The target is a DUF2141 domain-containing protein from Putridiphycobacter roseus, possibly a single domain of the full protein.

Target sequence: MSLSFGQLKGEIATDKRPLLQPFDFEIVGSKNAILVFNITVNEKGDVVTCELDKMATTGYSTPNMVKGKNKIKAELKFVADTMYPQFHRGTVTITVQKAD

The site joins strand residues, including T49, C50 and E51, to a helical stretch carrying T62, P63, M65, V66, K69, N70 and K73, with Y60 and F87 on nearby loops. A 72-residue minibinder faces it with two helices.

Starting binder: MRSAANLTGAERRLNRELRAIIDPIDEELVDLQNFAERQIVEVSSPEERRQLRAIVERAERIIVALEELVAP

Folding the sequences together gives this model.
């Protein structure tokens, strides 16, 4: 729905590129965390790179990072359109909630 | 290894020592992944991109294997 509520930032958000399908920016993990990833998206809407932003991330743990990165690569999709750059850049924030 | 809640005192001490060794290795592997991801957008060759993605995937497999040795 709202890409500008902080979960998506950068060129992708500025250009208001729609998601192709719903994406849940929250995951359950071993400890609470805010994971921030820098991504690039191609013209087809696929995430082609996903880099952990260690400076912006809080509460990091390696298992939670792996889980978040893999979720992004598998599930985060944007609408395809050739008007977007080949390397369309953005920032994705994943909130990790500790399981009770 | 099992969850931390089920560890004996000796197992808990061993887990702390293993964690101290594994955490720096995980950190270096994440740095390698980040380097490889940055290179993917810089190279023009599809073959080079495939090789860089393979590095990221292999690093992840190593991380997962190491994390199986310790409690979360």
């Amino acid at each position: 729905m709202s890409l500008s509520f902080g979960q998506l930032k950068g060129e992708i958000a500025t250009d208001k590129r729609p998601l192709l399908q719903p994406f849940d920016f929250e995951i359950v993990g071993s400890k609470n965390a805010i994971l921030v990833f820098n991504i690039t998206v191609n013209e087809k809407g696929d995430v082609v790179t996903c880099e952990l932003d260690k400076m912006a991330t809080t509460g990091y743990s390696t298992p939670n990072m792996v889980k978040g990165k893999n979720k992004i690569k598998a599930e985060l999709k944007f609408v395809a359109d050739t008007m977007y750059p080949q390397f369309h850049r953005g920032t994705v924030t994943i909130t990790v909630q500790k399981a009770d | 290894m099992r969850s931390a809640a089920n560890l004996t005192g000796a197992e808990r001490r061993l887990n702390r020592e293993l964690r101290a060794i594994i955490d720096p290795i995980d950190e270096e592997l994440v740095d390698l992944q980040n380097f490889a991801e940055r290179q993917i957008v810089e190279v023009s060759s599809p073959e080079e991109r495939r090789q860089l993605r393979a590095i990221v995937e292999r690093a992840e497999r190593i991380i997962v294997a190491l994390e199986e040795l310790v409690a979360p």

Every structure and binding effect described here is computed rather than measured. Each variant is made from, and compared with, the incumbent, the best design so far. Edits always refer to binder positions.

## Variant 1: position 37

Should E to S at position 37 be made, recognition of the target is predicted to deteriorate. Binder E37, on the first helix, lies against target T49 and C50, hydrogen-bonds to the C50 backbone and forms a salt bridge with K73. Serine is short and uncharged, probably unable to replace these contacts, and no reliable pose emerges.

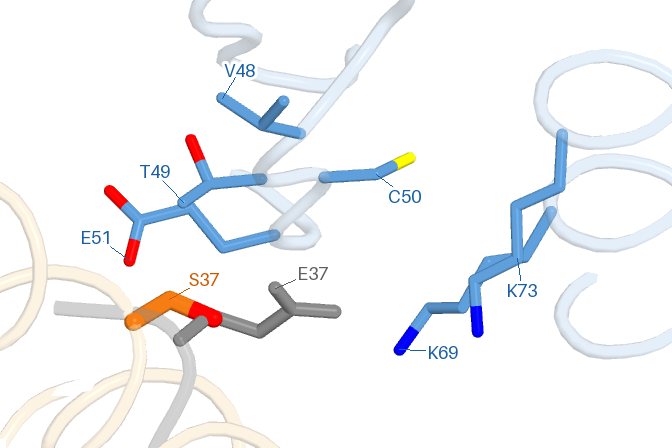
E to S at position 37 (old side chain gray, new orange), with target residues in blue, including T49, C50 and K73. The close-ups each come from a single predicted structure, whose polar contacts are dashed; the text goes by what most predictions agree on, which may be fewer bonds.

## Variant 2: position 60

In this binder, E to D at position 60 reduces predicted binding. On the second helix, binder E60 rests against target V66 and hydrogen-bonds to N70. Aspartate only grazes target K69 and N70, suggesting that charge is insufficient without reach.

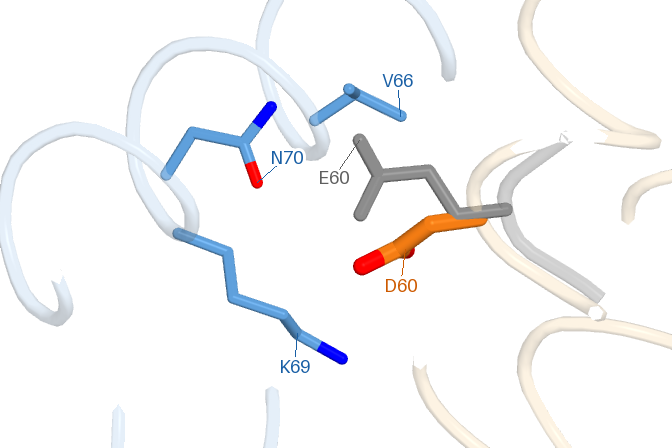
E to D at position 60, with target V66, K69 and N70.

## Variant 3: position 30

Carrying V to M at position 30, the binder forms a much weaker predicted interaction than the incumbent. Binder V30, on the first helix, brushes target L52, K54, Y60 and M65. Methionine gives no dependable pose, perhaps because its longer side chain crowds this space.

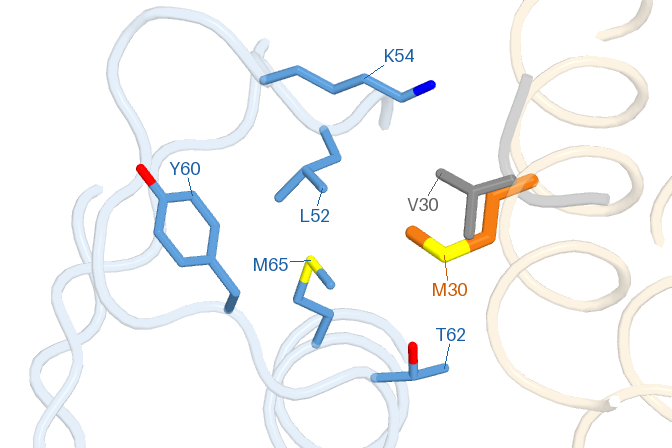
V to M at position 30, with target L52, K54, Y60 and M65.

## Variant 4: positions 33, 37 and 67

With Q to R at position 33, E to Y at 37 and E to D at 67, the prediction is a large regression, without a credible pose. Arginine could be repelled by target K69, which binder Q33 skirts. Tyrosine removes the charge paired with target K73, and aspartate shortens a side chain resting on P63. Their effects cannot be separated.

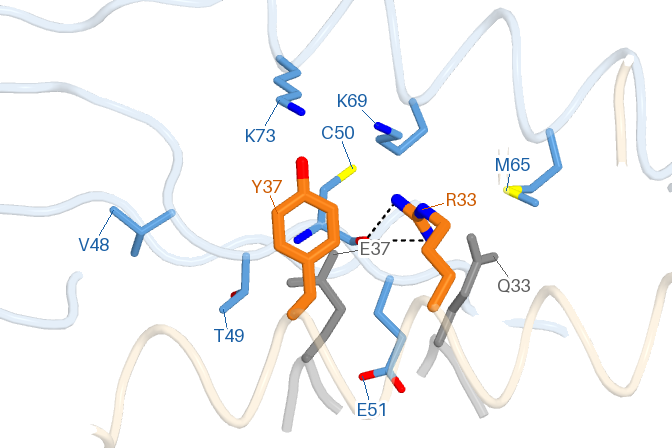
E to Y at position 37 and Q to R at 33, with target C50, M65, K69 and K73.

## Variant 5: positions 37, 60 and 63

Together, E to Q at position 37, E to D at 60 and I to S at 63 seem highly unfavorable to predicted binding. The pose becomes uncertain. Glutamine cannot form the salt bridge to target K73, serine offers little of the surface that binder I63 lays against T62, and D60 is already unfavorable alone.

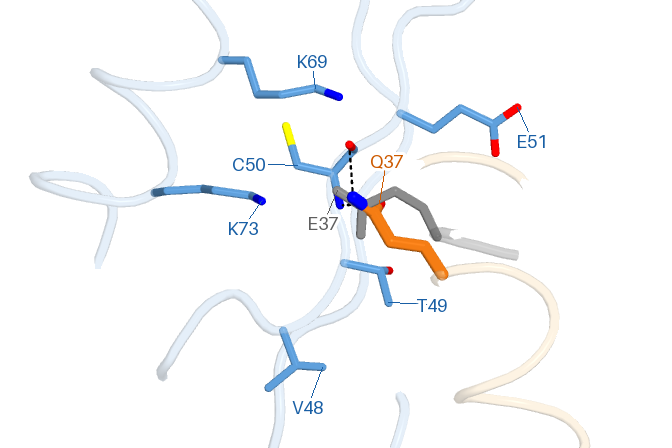
E to Q at position 37, with target T49, C50 and K73.

## Variant 6: position 27

Should E to D at position 27 be made, recognition is expected to improve. Binder E27, on the first helix, only just reaches target K54, whereas D27 makes a hydrogen bond with it involving the backbone. Binder V30 also settles against target L52 and K54, so the shorter acid may allow a closer fit. This variant becomes the incumbent.

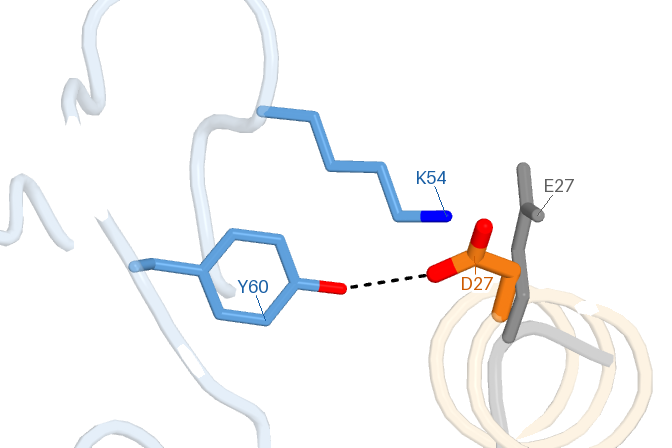
E to D at position 27, with target K54 and Y60.

## Variant 7: positions 26, 33 and 37

In this binder, D to V at position 26, Q to D at 33 and E to D at 37 sharply reduce predicted binding. No trustworthy pose remains. Valine cannot reproduce the hydrogen bond from binder D26 to target T62, and both aspartates shorten side chains facing the target. Any of these could contribute.

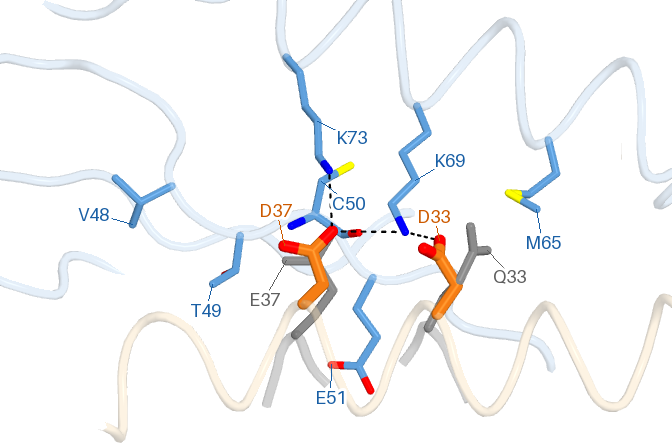
E to D at position 37 and Q to D at 33, with target C50, M65, K69 and K73.

## Variant 8: positions 27, 33 and 56

Carrying D to E at position 27, Q to N at 33 and V to L at 56, the binder is modelled to interact far more weakly than the incumbent. The first edit undoes the gain at target K54, the second shortens an amide near K69, and the third adds bulk near K73. Glutamate at 27 supports a pose in the starting design, so reversion alone probably does not explain the absence of a reliable one here.

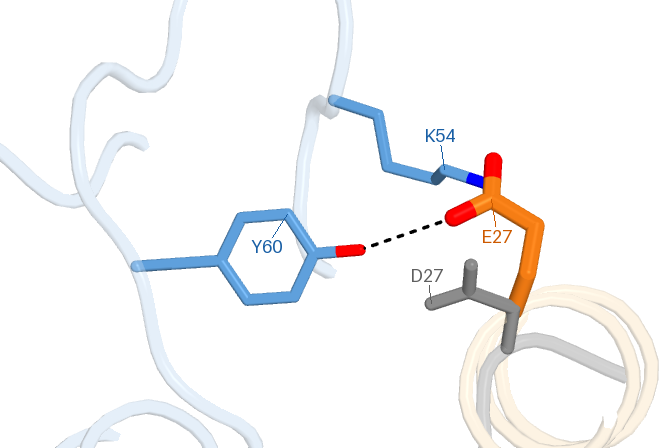
D to E at position 27, with target K54 and Y60.

## Variant 9: position 37

For E to D at position 37, the prediction is a regression from the incumbent. Binder D37 keeps the contact with target T49 and the hydrogen bond to the C50 backbone, but loses the packing against C50 and the salt bridge to K73. Elsewhere, binder D27 pairs with target K54 and binder E67 meets T62, apparently without making up the loss.

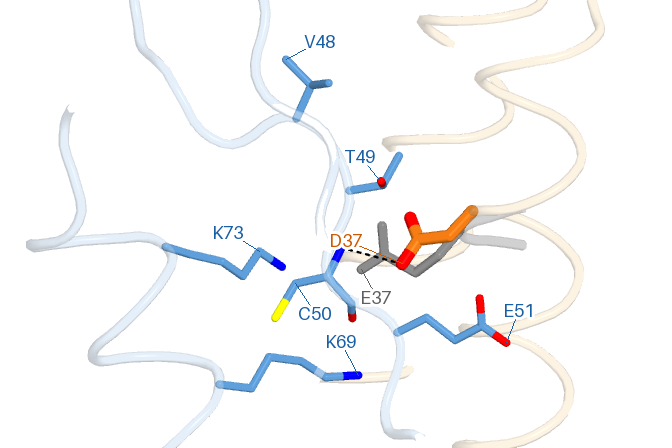
E to D at position 37, with target T49, C50 and K73.

## Variant 10: positions 30, 37 and 64

It seems that V to N at position 30, E to D at 37 and V to N at 64 are jointly favorable to predicted binding. Binder N30 trades valine's contacts with target L52 and K54 for packing against M65 and a hydrogen bond to K69. On the second helix, N64 hydrogen-bonds to target N70, where valine had no lasting contact. D37 again holds target T49 and the C50 backbone but gives up K73.

The pose shifts. Binder D23 and D27 replace D26 at target T62, D27 releases K54, and binder R19 meets P63. Binder Q33 now hydrogen-bonds to target K69, and E60 pairs with K73. Since D37 alone is unfavorable, the gain probably depends on one or both asparagines. All three edits pass into the new incumbent.

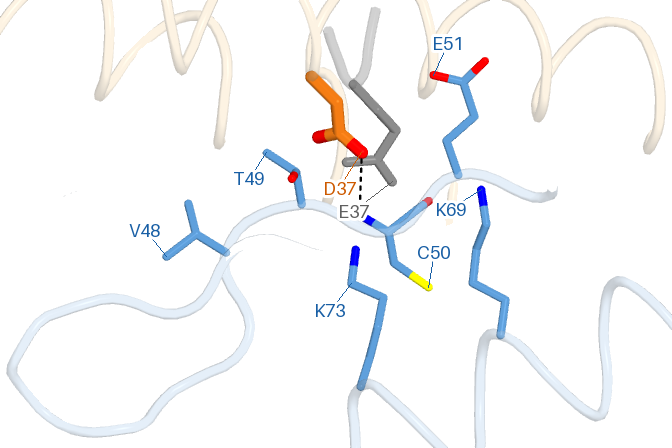
E to D at position 37, with target T49, C50, K69 and K73.

## Variant 11: positions 1, 46 and 60

Should M to A at position 1, P to D at 46 and E to D at 60 be made, recognition is predicted to deteriorate. Positions 1 and 46 make no sustained contact before or after. Binder D60 retains the salt bridge to target K73, and D26 regains contact with T62, so the contacts leave the decline unexplained.

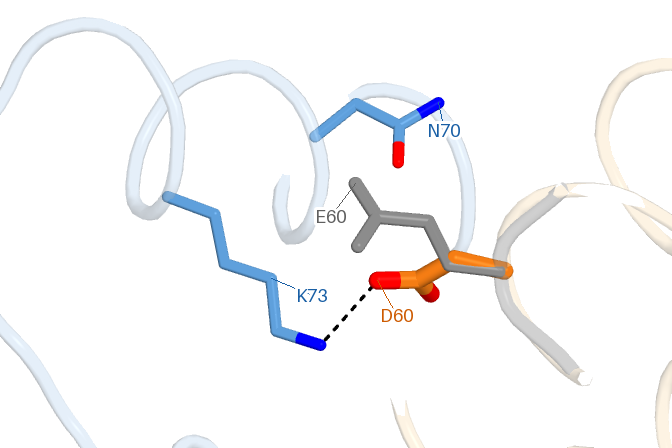
E to D at position 60, with target N70 and K73.

## Variant 12: positions 4, 20 and 33

In this binder, A to L at position 4, A to R at 20 and Q to D at 33 greatly reduce predicted binding and leave the pose unresolved. Only Q33 has a steady contact in the incumbent, its hydrogen bond to target K69. Aspartate might seem a natural partner for lysine, but may be too short here.

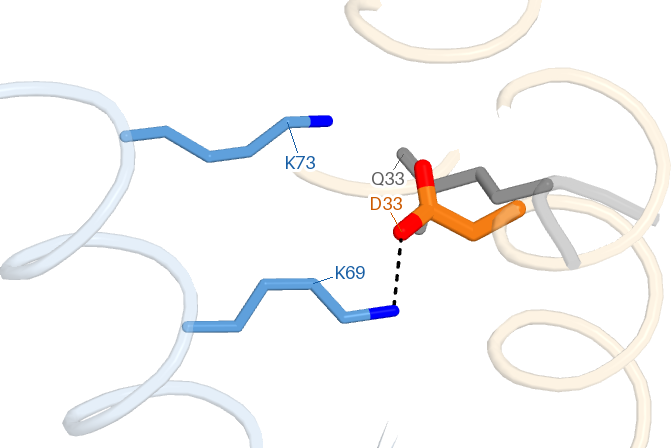
Q to D at position 33, with target K69 and K73.

## Variant 13: positions 3, 33 and 51

Carrying S to T at position 3, Q to D at 33 and Q to R at 51, the binder forms a far weaker predicted interaction, with no convincing pose. Binder S3 and Q51 have no steady target partners. Suspicion again falls on replacing Q33, the partner of target K69, although that edit is not isolated.

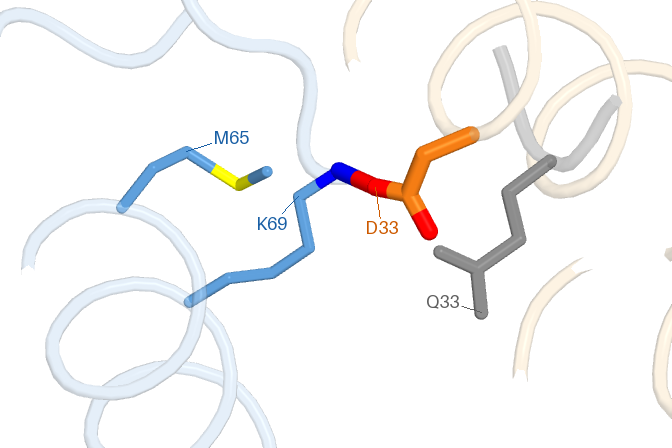
Q to D at position 33, with target M65 and K69.

## Variant 14: position 57

For E to D at position 57, the prediction is essentially no change, and the incumbent stays. Neither acid maintains a target contact from this second-helix position. Binder R53 gains a hydrogen bond to the backbone of target V48 while binder I40 leaves T49, changes that may offset each other.

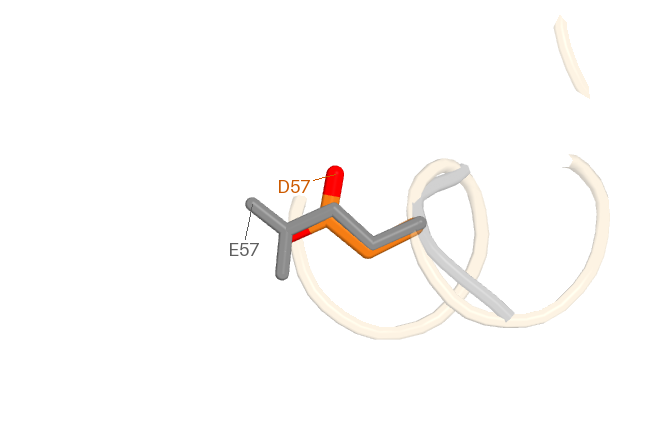
E to D at position 57, with no target residue close enough to draw.

## Variant 15: positions 59, 60 and 61

It seems that A to L at position 59, E to D at 60 and R to A at 61 are together unfavorable to predicted binding. Positions 59 and 61 remain without stable contacts, and binder D60 still pairs with target K73. However, binder Q33 loses its hydrogen bond to target K69, which may account for the decline.

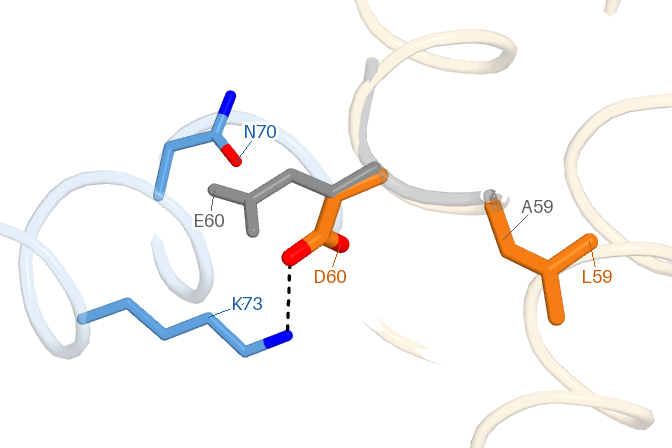
E to D at position 60 and A to L at 59, with target N70 and K73.

## Variant 16: positions 33, 42 and 57

Should Q to D at position 33, E to R at 42 and E to D at 57 be made, recognition is expected to deteriorate severely. No reliable pose is found. D57 is neutral alone and binder E42 has no persistent contact, which again suggests that replacing Q33 beside target K69 is costly.

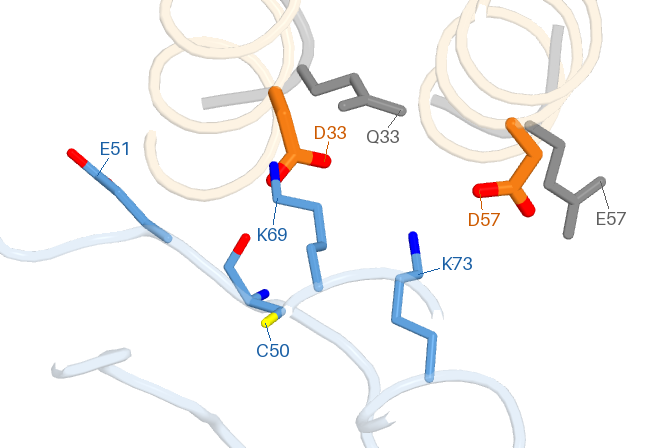
Q to D at position 33 and E to D at 57, laid onto the incumbent's pose, with target C50, E51, K69 and K73.

## What the target wants

The best design is variant 10, which carries D27, N30, D37 and N64. Its predicted binding is far better than that of the starting design, and its interface is modelled with confidence.

Final binder: MRSAANLTGAERRLNRELRAIIDPIDDELNDLQNFADRQIVEVSSPEERRQLRAIVERAERIINALEELVAP

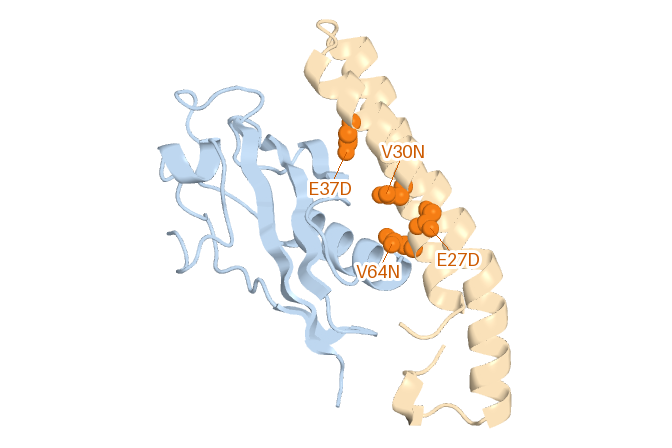
The final complex, with the target pale blue, the binder pale orange and side chains that differ from the start as orange spheres.

The predictions favor short acids at binder positions 27 and 37 in this pose: D27 hydrogen-bonds to target Y60 and T62, and D37 to the C50 backbone. They favor neutral amides facing the target's helical stretch, with N30 and Q33 meeting K69 and N64 meeting N70. Salt bridges join binder E60 to target K73 and binder R38 to E51.

Packing completes the modelled interface, though these positions are not tested individually. Binder I40, V41 and I63 supply nonpolar surfaces for target T49, F87 and V66, while binder R19, D23 and N34 lie against P63, T62 and E51.

The predictions argue against methionine at 30, serine at 37 and aspartate at 60. Replacing Q33 always accompanies a large predicted loss, although only in combination with other edits. Context matters most clearly at 37, where aspartate is unfavorable alone but belongs to the best design when N30 and N64 accompany it.